# Side-chain swaps in a minibinder against a DUF1801 domain-containing protein

A loop tryptophan stands out in the arginine-rich binding site of this target, a DUF1801 domain-containing protein from Microbacteriaceae. The starting binder, 66 residues long, met the site with two helices. All complexes were modelled, so structures and binding outcomes alike are predictions, not measurements.

Target sequence: MTSVDVLLTERAHPLEESLTSIVTVLRGVPGVTESVKWNSPNYALTDDFATLQLRRDDAIQVVLHTGAKAKPEHPAIVVDALPAGARWAGHNRLVLTYREAALSPDDRALLAAVVRAWTSQLV

Starting binder: SSILIRIINLIIDILNDILFDLIELVEEVKAEGAENAEEFEKKVIKIEDLIYEIMDELQELKDENQ

Co-folded model of the target and the binder:
């Protein structure tokens, strides 16, 4: 049982099915390392690129970023299609907010596409 | 050592709660059509950047003491 599996079990998030889908998408990134960082599920390739914010019962946030430390020289990441409610926080951070109990197949496919676009552009 | 880790975790939890709240508050200001909503959002983005920097420093200290 991984440290993130322990965290997820103890959190028992009310949006469990959505959370399971999101975690499955992130775990599917080739070469990804999953860990607990900042008391949260964290995902890394060469550097950290995604963190799940799970402290609210009514939402899950997927925070996509370019690493723990700001990288002012990082190229802008381009994502063609975003879920409703997606929020750019500068060019280095993109926050996706999920409030539904389950992701539809279309929502899950869109999340996977966003994650793929993000990770392919990290330097 | 053990108390240090517990305090670091409590601070990180507080900062994560603030980050969640900031998203909602920015959306509220934008939904109200506030004249200065764009400038407010720019300030919040800077605050969020600083919070992540603080959390990273705390995580490093936690890692050094485990």

## 1. Asp56 to Glu

Binder Asp56, in helix 2, formed salt bridges with target Lys37 and Lys69. With the swap to Glu, predicted binding got better, and the swap was kept. Glu56 retained the Lys37 bridge, lay against Lys69 and hydrogen-bonded to target Trp38. The shorter aspartate may have sat awkwardly here.

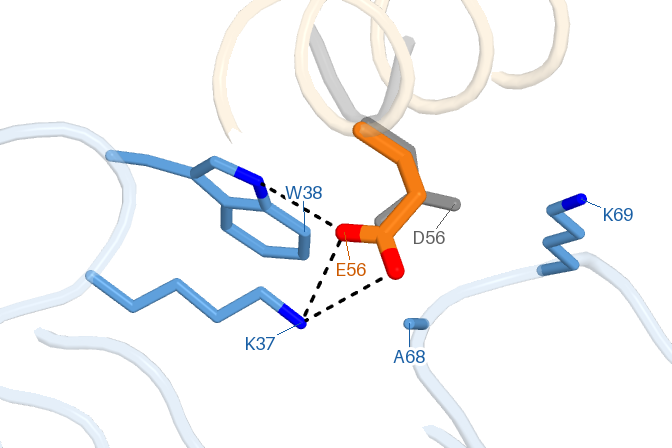
Asp56 (gray) to Glu (orange), with target Lys37, Trp38, Ala68 and Lys69 in blue. These views use one predicted model apiece and draw its polar contacts as dashes; some don't hold up in repeat predictions, and the text doesn't count them.

## 2. Asp13 to Arg

In helix 1, binder Asp13 hydrogen-bonded to target Asn39 and formed a salt bridge with Arg55. Upon the swap to Arg, the complex was predicted to form far less readily, and Asp stayed. Arg13 lost both interactions and brought a positive charge close to Arg55, probably causing repulsion.

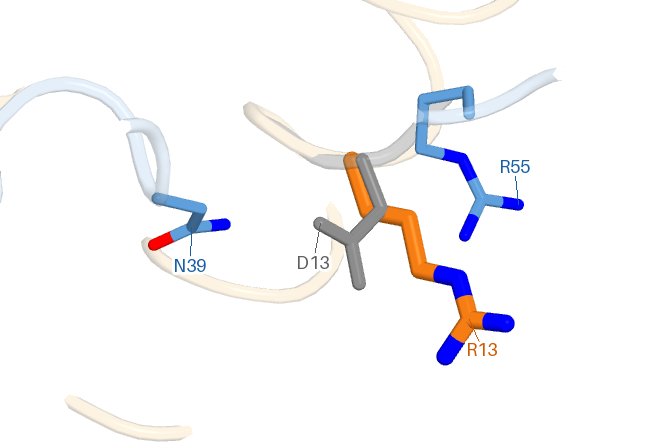
Asp13 to Arg, with target Asn39 and Arg55.

## 3. Glu48 to Ala

Binder Glu48, in helix 2, paired with the charges of target Arg87 and Arg93. Carrying Ala instead, the binder was predicted to bind about as well as the best design so far, which was retained. Ala48 made no lasting target contact, suggesting that these salt bridges added little overall.

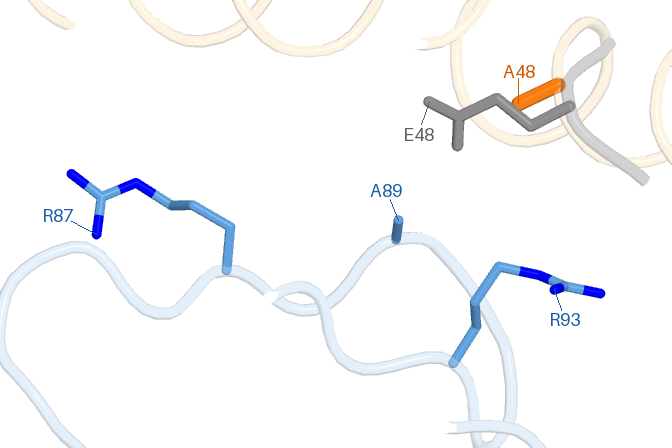
Glu48 to Ala, with target Arg87, Ala89 and Arg93.

## 4. Val29 to Ala

Binder Val29, in helix 1, had no persistent contact with the target. Modelling the swap to Ala gave essentially unaltered binding, and Val stayed. Alanine did not engage the target either, which likely explains the indifference.

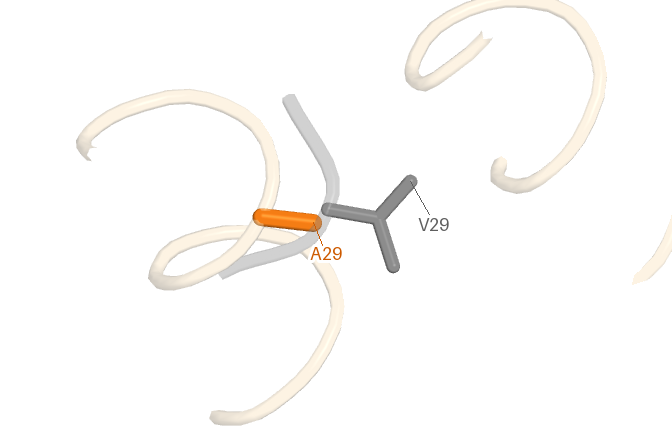
Val29 to Ala, with no target residue near enough to draw.

## 5. Asp17 to Phe

Binder Asp17, in helix 1, lay against target Arg55 in a salt bridge. The Phe variant's predicted affinity was lower than that of the best design so far, and it was dropped. The ring still touched Arg55, but apparently could not make up for the lost charge pair.

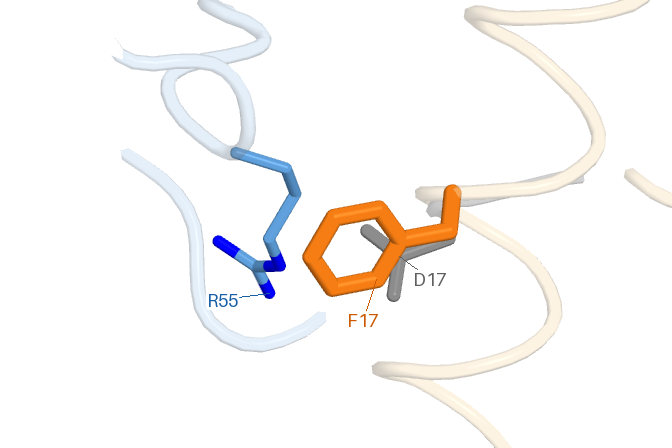
Asp17 to Phe, with target Arg55.

## 6. Glu24 to Trp and Ile45 to Leu

Binder Glu24, in helix 1, formed salt bridges with target Arg56 and Arg99, while Ile45, in helix 2, touched target Ala89. Together, the swaps to Trp and Leu reduced computed affinity, and neither was kept. Trp24 rested on Arg99 without either bridge, and Leu45 still met Ala89. Lost charge pairing is a plausible cause, though the two effects were not separated.

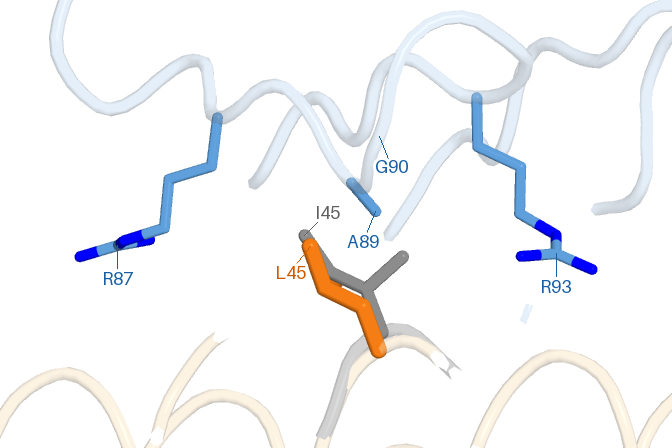
Ile45 to Leu, with target Arg87, Ala89, Gly90 and Arg93.

## 7. Asp13 to Asn and Asn16 to Ser

In helix 1, binder Asp13 engaged target Asn39 and Arg55, and binder Asn16 hydrogen-bonded to target Gln53 and the Trp38 backbone. With Asn and Ser in their places, predicted binding got better, and both swaps were carried forward. Asn13 kept the Asn39 hydrogen bond and touched Arg55 without a salt bridge, while Ser16 only grazed Gln53 and Arg55. These reduced contacts do not explain the gain, and neither swap can be credited alone.

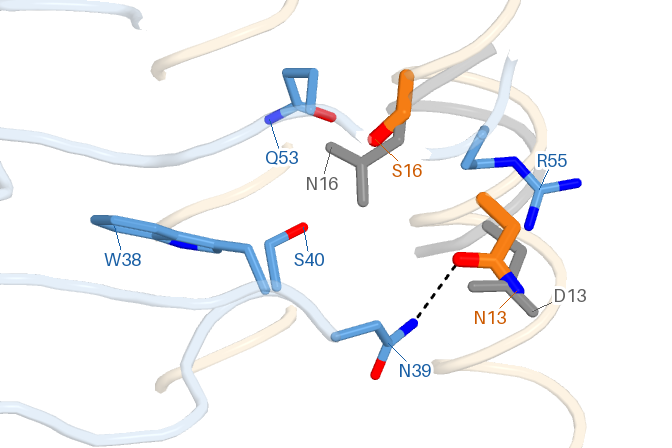
Asp13 to Asn and Asn16 to Ser, with target Trp38, Asn39, Gln53 and Arg55.

## 8. Gln59 to Glu

Binder Gln59, in helix 2, lay against target Lys37 and Trp38 and hydrogen-bonded to the Trp38 backbone. Upon the swap to Glu, the modelled complex formed less readily, so Gln remained. Glu59 made the same contacts, although binder Glu56 lost its hydrogen bond to Trp38. A charged group may be costlier to remove from water here than a neutral amide.

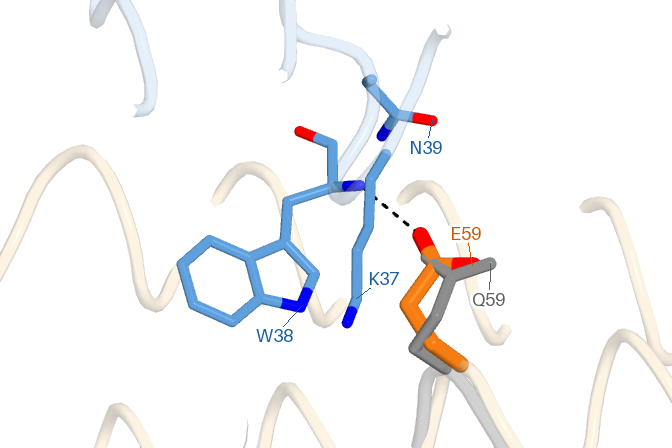
Gln59 to Glu, with target Lys37, Trp38 and Asn39.

## 9. Glu24 to Phe

Binder Glu24 bridged target Arg56 and Arg99 from helix 1. Carrying Phe there, the binder was predicted to bind far worse than the best design so far, and the swap was discarded. Phe24 touched both arginines but could not balance their charge. A new salt bridge from binder Glu27 to Arg99 apparently did not compensate.

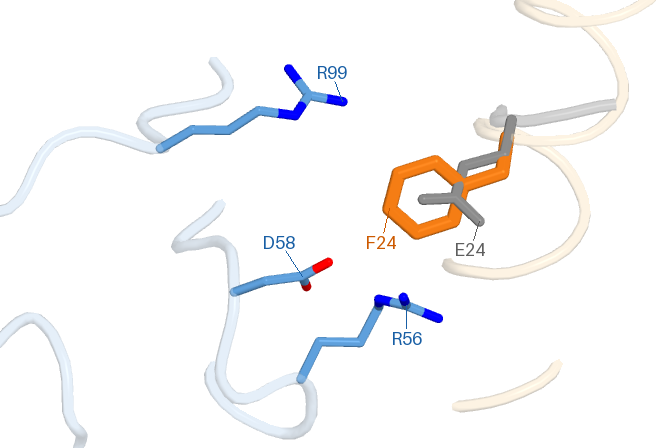
Glu24 to Phe, with target Arg56, Asp58 and Arg99.

## 10. Gln59 to Met

Binder Gln59 contacted target Lys37 and Trp38, including the latter's backbone. Modelling the swap to Met gave severely impaired binding, and Gln stayed. Met59 still touched Trp38 but lost the backbone hydrogen bond and the Lys37 contact, and binder Lys62 lost its bond to target Asn39. Taken with the Glu result, this suggests a need for a neutral side chain that can hydrogen-bond.

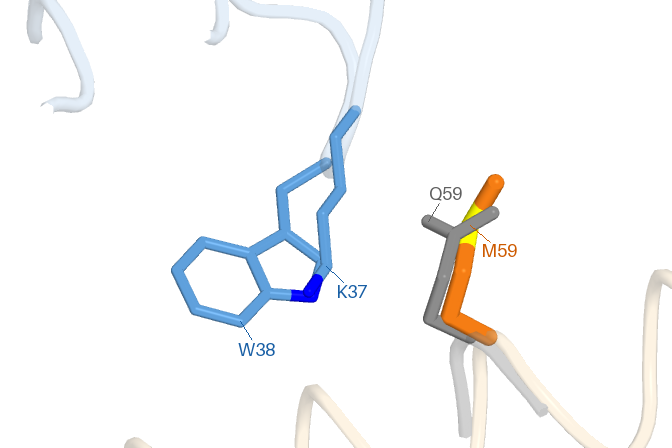
Gln59 to Met, with target Lys37 and Trp38.

## 11. Phe20 to Gln

Binder Phe20, in helix 1, nestled against target Arg56, Ala59 and Gln61. The Gln variant's expected affinity was lower than that of the best design so far, and it was set aside. Gln20 hydrogen-bonded to Gln61 and the Arg56 backbone but left Ala59, and binder Glu24 lost its Arg56 bridge. A broad ring probably covers this patch better than a flexible amide.

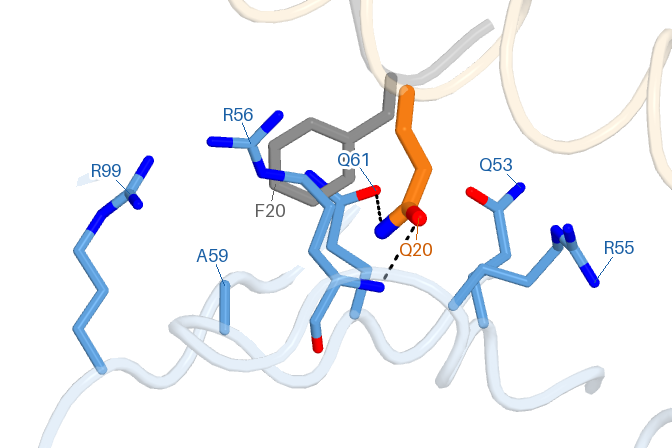
Phe20 to Gln, with target Gln53, Arg56, Ala59 and Gln61.

## 12. Asn13 to Arg

Binder Asn13 hydrogen-bonded to target Asn39 and leaned on Arg55. The swap to Arg sharply reduced predicted affinity and was not kept. Arg13 again lost the Asn39 bond and sat near Arg55. Since there was no salt bridge to lose this time, repulsion and the missing hydrogen bond are the likelier causes.

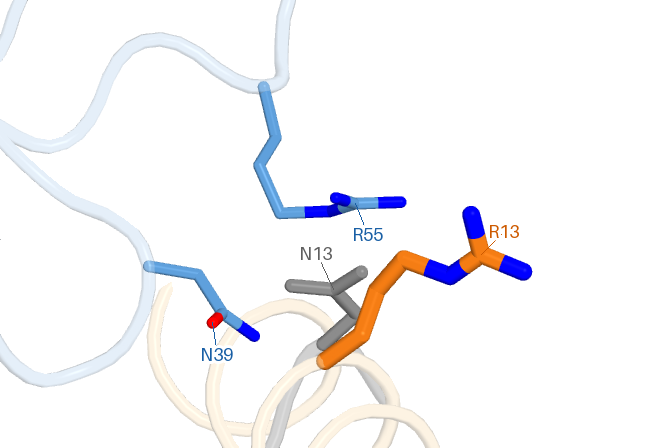
Asn13 to Arg, with target Asn39 and Arg55.

## 13. Ile23 to His

Binder Ile23, in helix 1, rested on the target's strands at Arg87 and Val95. With the swap to His, predicted binding got better, and this became the best design so far. His23 preserved both contacts and added a hydrogen bond to target Thr97. A polar ring may suit this partly polar surface, though contacts also shifted elsewhere: binder Val26 reached Arg87, and binder Glu24 lost its bridge to target Arg56.

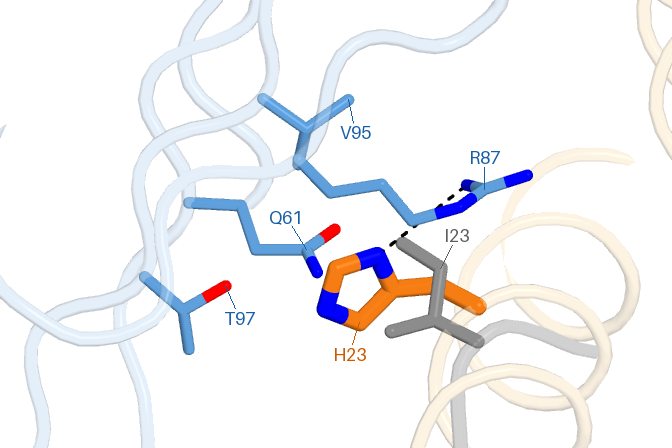
Ile23 to His, with target Gln61, Arg87, Val95 and Thr97.

## 14. Glu56 to Gly

Binder Glu56 now formed a salt bridge with target Lys37 and touched Ala68. Upon the swap to Gly, the modelled complex formed about as readily, and Glu was retained. Gly56 merely brushed target Trp38. The earlier gain here may therefore have owed more to removing aspartate than to glutamate's own contacts.

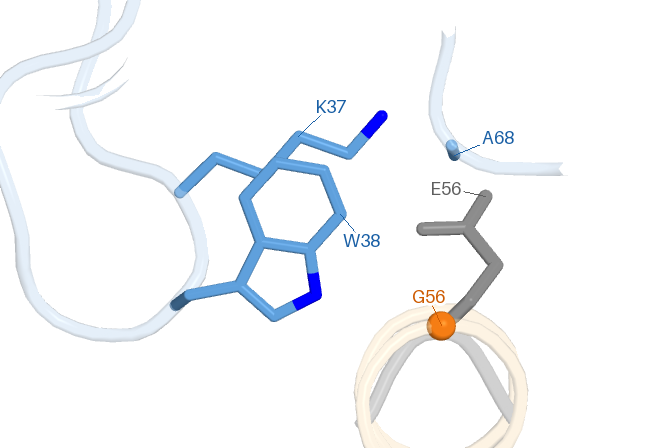
Glu56 to Gly, with target Lys37, Trp38 and Ala68.

## 15. Phe20 to Tyr and Glu41 to Asp

Binder Phe20 covered target Arg56, Ala59 and Gln61, while Glu41, in helix 2, paired with target Arg87. Carrying Tyr and Asp, the binder was predicted to bind much like the best design so far, and neither swap was adopted. Tyr20 kept the ring's contacts and added a hydrogen bond to target Arg99, and Asp41 kept the salt bridge. Both swaps presumably preserved the relevant chemistry.

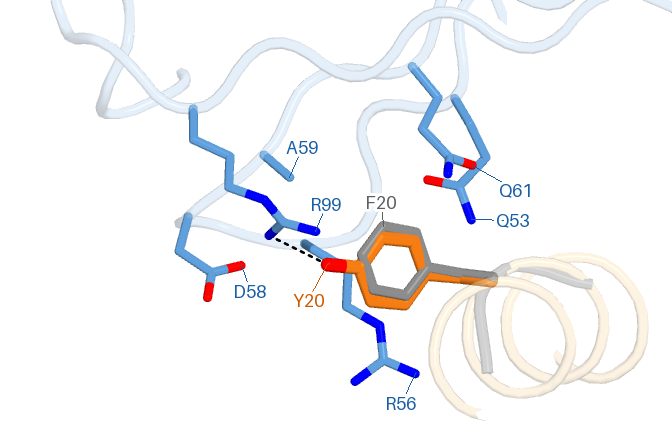
Phe20 to Tyr, with target Arg56, Ala59, Gln61 and Arg99.

## 16. Ile12 to Thr

Binder Ile12, in helix 1, sat against target Trp38. Modelling the swap to Thr gave roughly unaltered binding, and Ile stayed. Thr12 also reached Trp38, so a smaller branched side chain seemed sufficient.

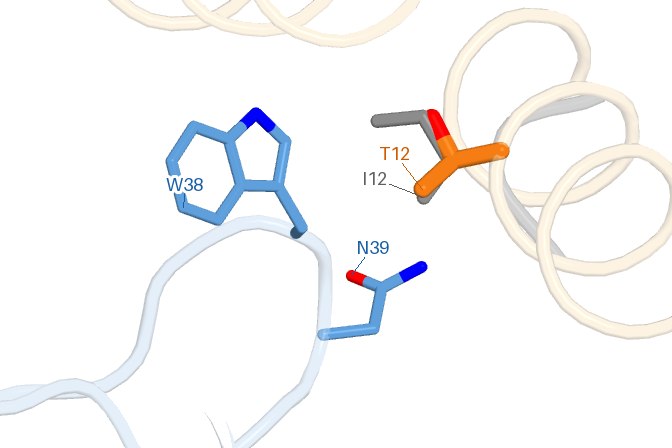
Ile12 to Thr, with target Trp38 and Asn39.

## The resulting design and what the target favors

The best design overall combined Asp13 to Asn, Asn16 to Ser, Ile23 to His and Asp56 to Glu. Its interface was modelled with confidence, and its predicted binding was far better than the starting binder's.

Final binder: SSILIRIINLIINILSDILFDLHELVEEVKAEGAENAEEFEKKVIKIEDLIYEIMEELQELKDENQ

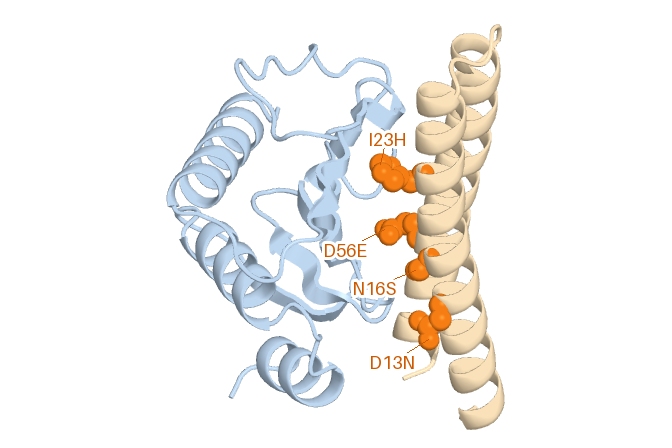
The final complex, with the target pale blue, the binder pale orange and side chains that differ from the start as orange spheres.

On binder helix 1, the predictions favor acids at 17 and 24, facing target Arg55 and Arg99, and an aromatic ring at 20 over target Arg56, Ala59 and Gln61. They also favor His at 23, within reach of target Thr97, and the pairing of Asn13 with Ser16. On helix 2, they favor a neutral amide at 59 against the backbone of target Trp38, a residue also flanked by binder Ile12, Tyr52 and Met55.

Binder positions 12, 29 and 48 tolerated the smaller residues tried, and 56 accepted Gly in place of Glu, so not every salt bridge appeared necessary. The predictions argue against Arg at 13, aromatic replacements for the acids at 17 and 24, Gln at 20, and Glu or Met at 59.